Engineer: The target is a DUF2378 family protein from Myxococcota: MAEHEIKGAWFVAAREEVAACVGQEALEVLVAGLPGPHQKILREATSHRWYPEQSLQSCLRSLRLQLAGHPSVSFGELLERCTERGMGRFFSTVVGFSSPRFVLGHVPRMWGVLRRGPGFVTVQHGTQSTLLQYREFPFFSDPVYEELTVHSVRALVRRCTDADPTLTIERAGPDALDLRVGY
The starting design is a 66-residue minibinder: MKLTREERERRKRRKKARRIFRRLLKASLEEIKRMVKKLMQNDELYDALIEVMMTTDEEEILRDPD

This is the structural model for those sequences.
């Protein structure tokens, strides 16, 4: 049985960013809405440990529901902020002096830092775009993972450029996603 | 408990990556560019550096030099 795991750094960044951006009370509501095992993970995760991907799935679903109709913060905006916080200040600074092509070429390495299991991503650079091909990751059957991926990639590229990148899903499947990034 | 050869090498790379990260935090922009160019020539060390940068707080790195 193949297990999908995510590094605790994501939960640390999310915990901190939800509290900072939406408030401590909102963080407590998020935690209380999760199944018991996932509550403990969101409260106690540390950056270097591995946790079930299902825990992230639960957090994303709860957060999306909680932010529906929120007056000042969208789910996508929060995901982008979590990505920026999770990249660490120095790595995000280095990204800021880099081209979109260079940064997007690092996505497979970043995937391997944050995830363990059969899932992977490959990169194909075009003339004015880059194609990211995610494979063997069954969590793409859940729309929250498409949103997570699009917004995480957008956050990375926005650090490199003043213009908003074009993000186009060219293929979506139960365990696959093809995301084209125009720049 | 004794570490395997692979585990010892991984710890050594992480330790070196932490030292490099601390140097990058103190470096000028031109030094950062030179260091990154050199680091990209060593995939295993560069992977370790990216992992350290994504998983370790900069306050922790500055406080604990290893």
How does it sit?

Analyst: Every structure here is computed, and every gain, loss or tie is an estimate rather than a measurement. The binder leans mostly on its third helix. Its D43, D47 and E51 form salt bridges with target R109 and K7, Y46 hydrogen-bonds to target H106, and M54 lies against target M110, V113 and L114. From the second helix, L29 and M40 reach target F97 and F102.

Engineer: Binder F21, in the first helix, makes no lasting target contact. Does F21K weaken the interaction?

Analyst: Yes, it is predicted to, and the variant has no reliable placement. The contacts don't explain this; perhaps the ring supports the binder's fold.

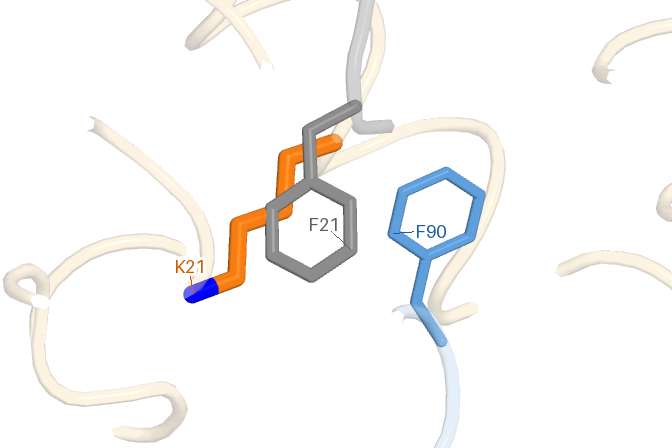
F21K near target F90, with the old side chain gray, the new one orange and target residues blue. In every panel, a dashed line is a polar contact in that particular model; the description keeps to bonds found in a majority of the models.

Engineer: Binder L29 rests on target F97, and M53 on target F90. What does L29E+M53F do to affinity?

Analyst: It raises predicted affinity greatly, and this becomes the parent sequence. The pose shifts: F53 meets target F91, E29 only grazes F97, and binder I32 and V36 settle onto target F97, V94 and S98. Broader nonpolar packing may outweigh the loss of D43's salt bridge, though neither swap can be credited alone.

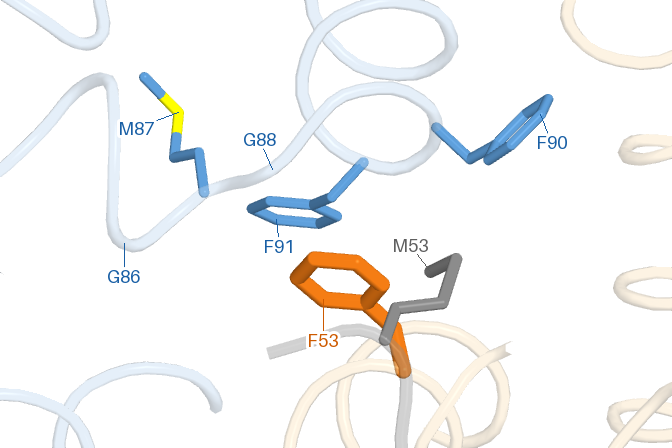
M53F beside target F90 and F91.

Engineer: Binder L24 skims target F90 and V94, F53 contacts target F91, and loop residue D57 hydrogen-bonds to target H48. True or false: L24K+F53T+D57T costs binding.

Analyst: True, the predicted loss is large, with no dependable pose. Lysine and a small threonine probably suit that greasy patch poorly.

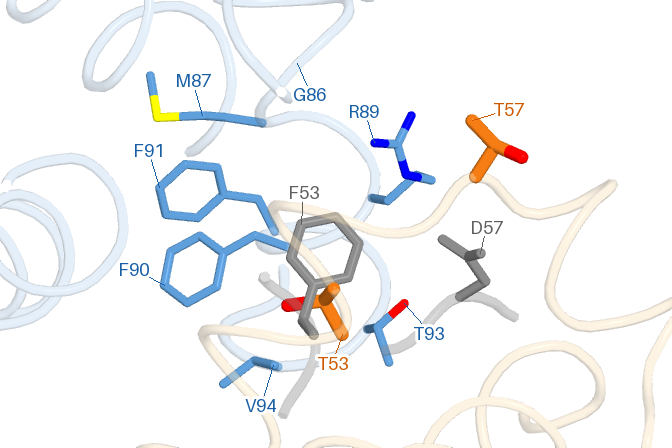
F53T and D57T with target F90, F91 and V94.

Engineer: Binder T55 brushes target K7, H48 and V113, while D57 has its H48 bond. Would you expect T55A+D57L to help engagement?

Analyst: No, it should hinder it severely, and the placement becomes uncertain. Both swaps remove polar groups, which may matter at this edge.

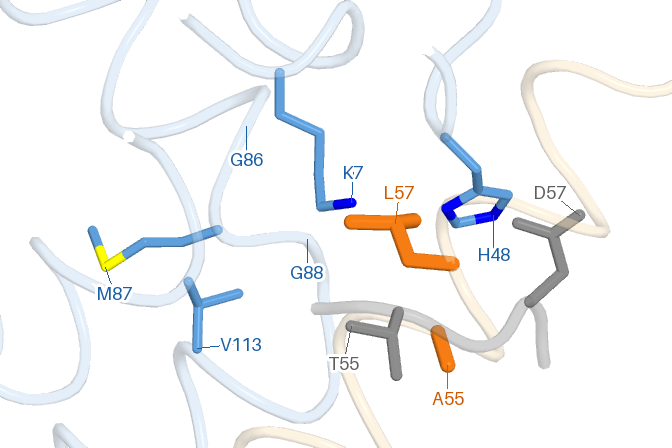
T55A+D57L laid onto the parent's pose, near target K7, H48 and V113.

Engineer: Binder Y46 nestles against target V94, F102 and H106 and hydrogen-bonds to S98. Before I order Y46F, does it hurt binding?

Analyst: Yes, predicted binding suffers. The ring keeps its neighbors, but the hydrogen bond goes, as does binder V36's contact with S98. The hydroxyl seems useful in this parent.

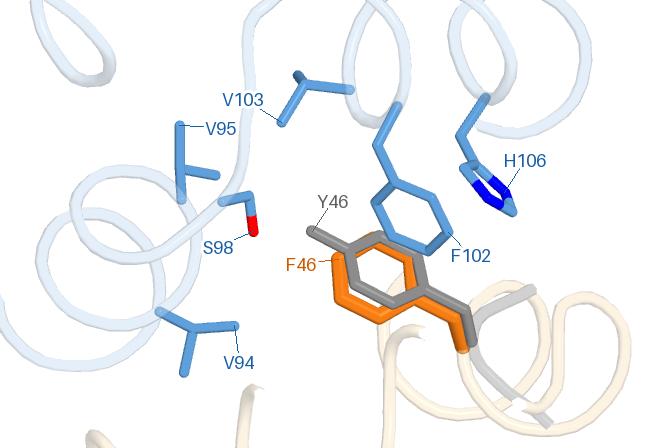
Y46F among target V94, S98, F102 and H106.

Engineer: Binder D43 touches and hydrogen-bonds to target H106. Will the target be bound less tightly after D43F?

Analyst: No, more tightly by prediction, so it joins the parent sequence. F43 covers target F102, G105 and H106, and binder M54 gains target F91. Glycine has no side chain, which likely leaves room for a ring to lie flat.

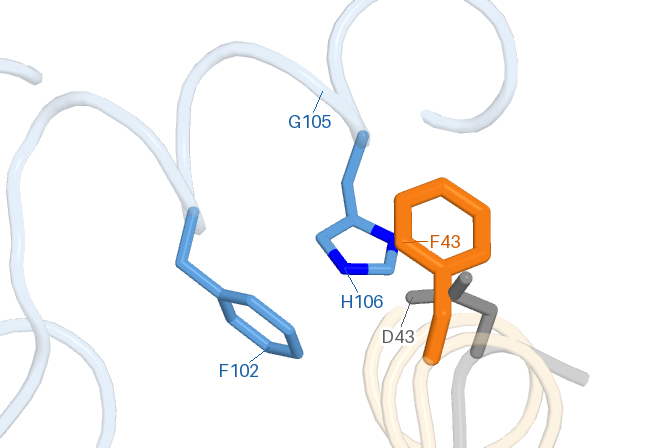
D43F beside target F102, G105 and H106.

Engineer: Binder E29 sits on target F97, N42 has no regular partner, and Y46 retains its packing and S98 bond. Does E29L+N42D+Y46F weaken the interaction?

Analyst: No, the modelled interaction is essentially unaffected, and the parent stays. L29 still meets F97, D42 stays unpaired, and F46 again lacks the bond. Either the hydroxyl matters less here or the other swaps compensate.

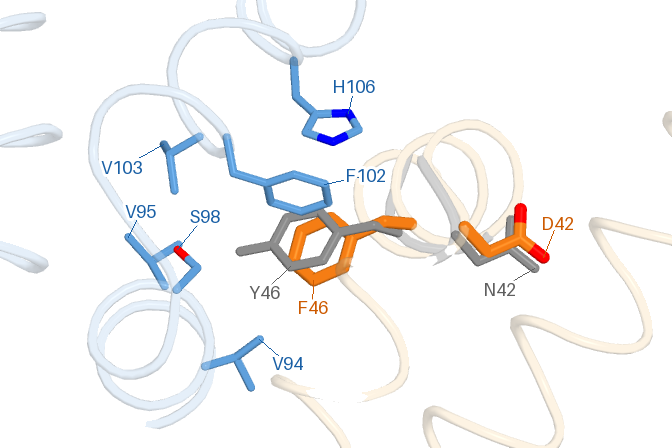
Y46F and N42D with target V94, S98, F102 and H106.

Engineer: Binder M40 contacts target S98 and F102, F43 covers F102, G105 and H106, and D47 bonds to target H106 and R109. What does M40Y+F43L+D47E do to affinity?

Analyst: It lowers predicted affinity sharply, leaving no trustworthy pose. Losing the flat ring or lengthening the acid could upset the fit around H106.

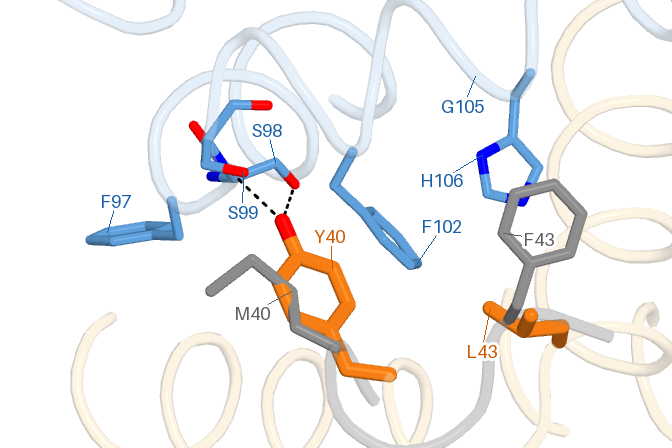
M40Y and F43L near target S98, F102, G105 and H106.

Engineer: Binder L24 still skims target F90 and V94, Y46 lies among target V94, S98, F102 and H106, and E51 touches target V113. True or false: L24E+Y46V+E51K costs binding.

Analyst: True, the computed loss is heavy, and no convincing complex emerges. Valine probably underfills the tyrosine's space, and lysine brings positive charge near target R109.

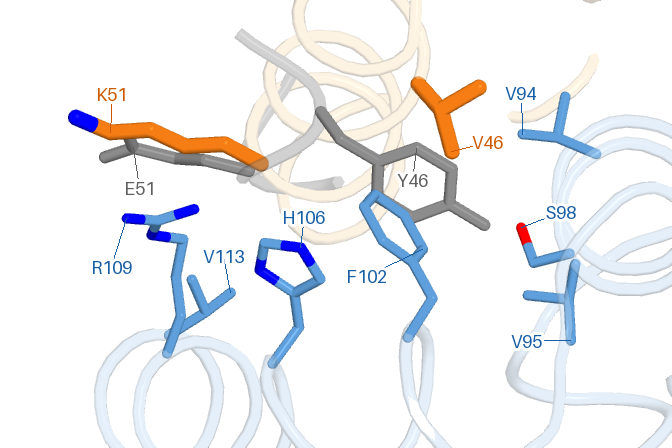
Y46V and E51K with target V94, F102, H106, R109 and V113.

Engineer: Binder L24 has that same light contact, M40 rests on target S98 and F102, and F53 on target F90, F91 and V94. Would you expect L24M+M40E+F53M to help?

Analyst: Yes, it should help, and it becomes the parent sequence. M24 settles on F90, while M53 keeps F91 and V94. E40 retains the packing and hydrogen-bonds to the backbone of target S99, and binder K37 bonds to F97's backbone. Anchoring this stretch plausibly contributes, though no swap is isolated.

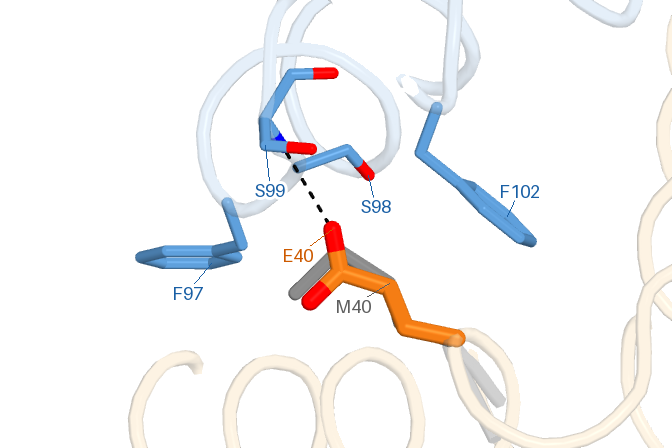
M40E beside target F97, S98, S99 and F102.

Engineer: Binder I50 touches target F91, R109 and M110, and D57 bonds to target H48. Before I order I50V+D57S, does it hurt binding?

Analyst: No, it's predicted to be essentially neutral, so the parent stands. V50 keeps those neighbors and adds target H106, while S57 loses the bond. That bond looks dispensable, so its loss alone probably doesn't explain the earlier setbacks involving position 57.

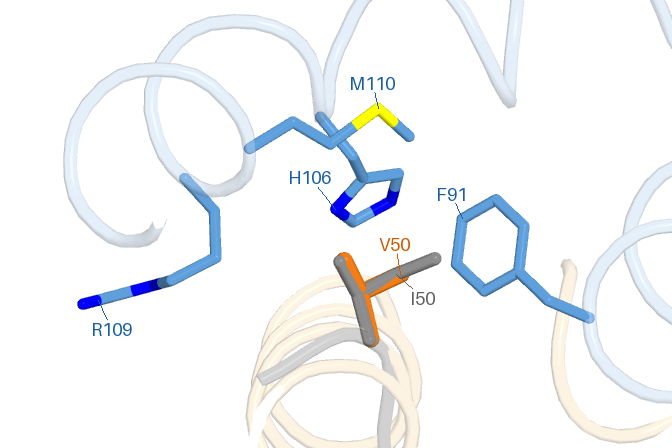
I50V among target F91, H106, R109 and M110.

Engineer: Binder V36 meets target V94 and F97, F43 meets target G105 and H106, and M54 meets target F91, M110, V113 and L114. Will the target be bound less tightly after V36L+F43H+M54W?

Analyst: Yes, far less tightly by prediction. L36 and W54 keep the same partners and H43 hydrogen-bonds to H106, but K37 and E40 lose their backbone bonds. Added bulk may push the second helix out of reach.

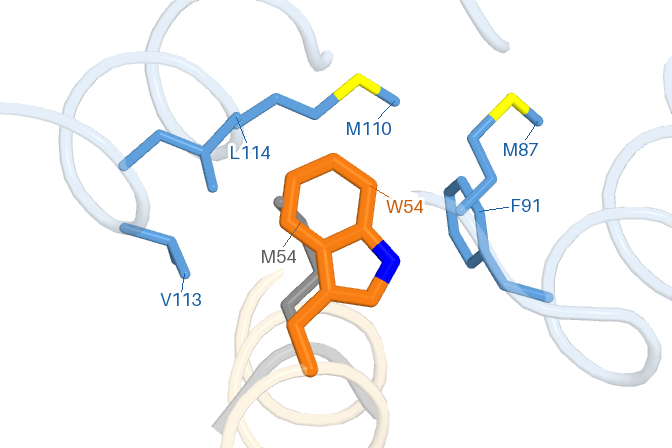
M54W among target F91, M110, V113 and L114.

Engineer: Binder E40 contacts target S98, F102 and the S99 backbone, and Y46 contacts target V94, S98, F102 and H106. Does E40W+Y46L weaken the interaction?

Analyst: Yes, drastically in the prediction, with no credible pose. Giving up both hydrogen bonds and the tyrosine ring is a likely cause.

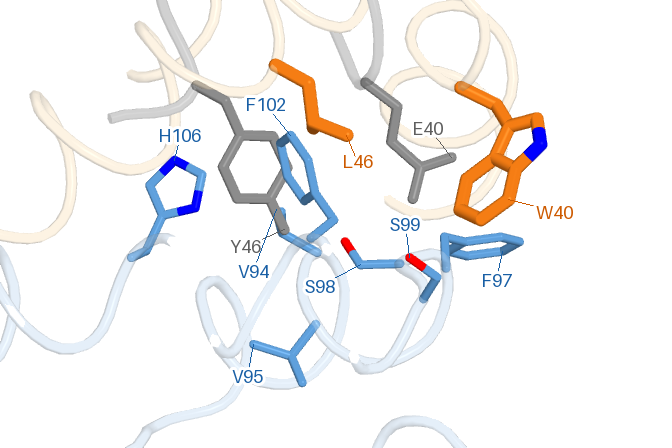
E40W+Y46L near target V94, S98, S99, F102 and H106.

Engineer: Binder V36 rests on target V94 and F97. What does V36Y alone do to affinity?

Analyst: It lowers predicted affinity greatly. Y36 keeps F97 and hydrogen-bonds to target S98, but leaves V94, and the K37 and E40 backbone bonds vanish again. This position appears to need a small side chain.

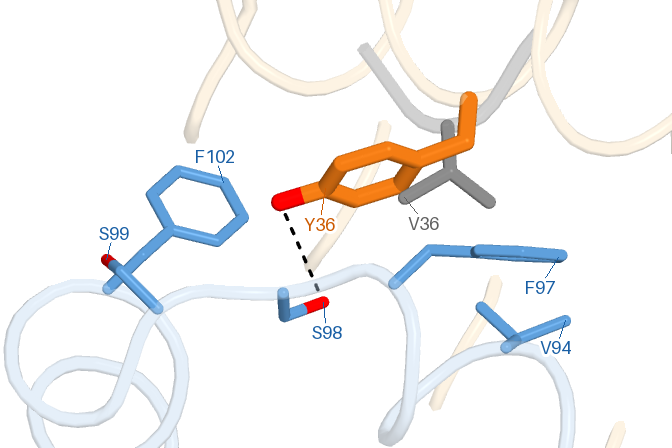
V36Y beside target V94, F97, S98 and S99.

Engineer: Binder E40 bonds to the backbone of target S99, and D57 to target H48. True or false: E40L+D57F costs binding.

Analyst: True, a great deal of predicted binding is lost, and the pose is unresolved. Neither replacement can hydrogen-bond through its side chain, and a greasy residue at 57 may be unwelcome in itself.

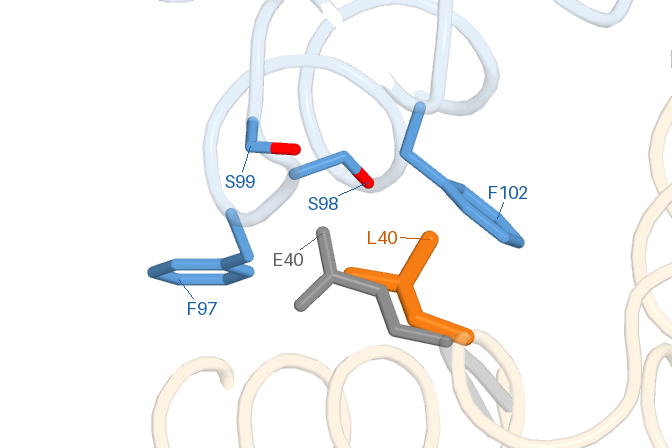
E40L laid onto the parent's pose, near target S98, S99 and F102.

Engineer: Binder E40 has those same contacts, and F43 lies on target G105 and H106. Would you expect E40M+F43D, restoring both starting residues, to help?

Analyst: No, it should hinder engagement badly. M40 touches only target F102, and K37's backbone bond disappears. D43 forms a salt bridge with target R109, which apparently cannot replace the ring and the anchoring.

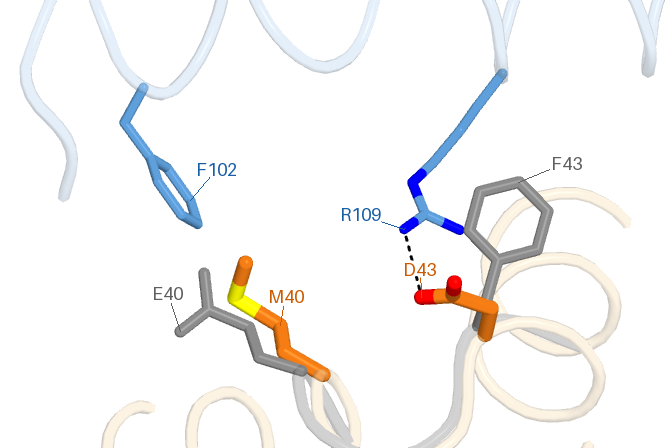
E40M+F43D near target F102 and R109, with the old binder laid onto the new pose.

Engineer: Binder E29 touches target F97, and E51 touches target R109 and V113. Before I order E29L+E51D, does it hurt binding?

Analyst: No, it's about neutral by prediction, and the parent is kept. L29 grazes target T93 and F97, while D51 trades V113 for a salt bridge with R109, perhaps an even exchange.

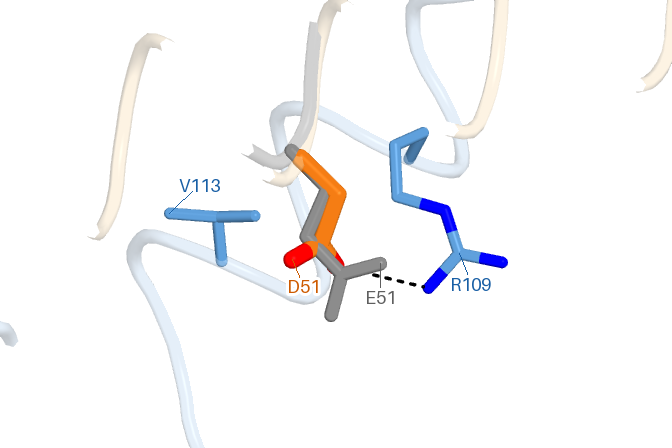
E51D beside target R109 and V113.

Engineer: Which design comes out best overall?

Analyst: The one carrying L24M+L29E+M40E+D43F, with position 53 back at methionine. It is predicted to bind far better than the start, with a confidently modelled interface: MKLTREERERRKRRKKARRIFRRMLKASEEEIKRMVKKLEQNFELYDALIEVMMTTDEEEILRDPD

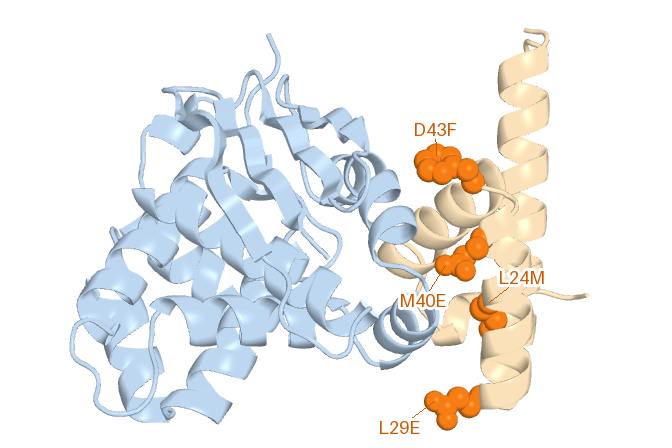
The final complex, target pale blue and binder pale orange, with side chains that differ from the start as orange spheres.

Engineer: So what does this target want from a binder?

Analyst: The predictions favor nonpolar coverage of target F90, F91, V94, F97 and the M110, V113 and L114 patch. The binder supplies that with F21, M24, a compact V36, isoleucine or valine at 50, methionine or phenylalanine at 53, and M54. They also favor aromatic rings at binder 43 and 46 around target H106, with phenylalanine at 43 the clearest single gain and tyrosine the safer choice at 46. Polar anchors complete the site: binder K37 and E40 on the target backbone at F97 and S99, and D47 against target R109.

Binder 29 appears to accept leucine or glutamate, and 51 either acid. The predictions argue against lysine at 21 and bulk at 36. Less certainly, since these come in combinations, they discourage charge at 24, non-aromatic residues at 43 or 46, and greasy replacements for E40 or D57.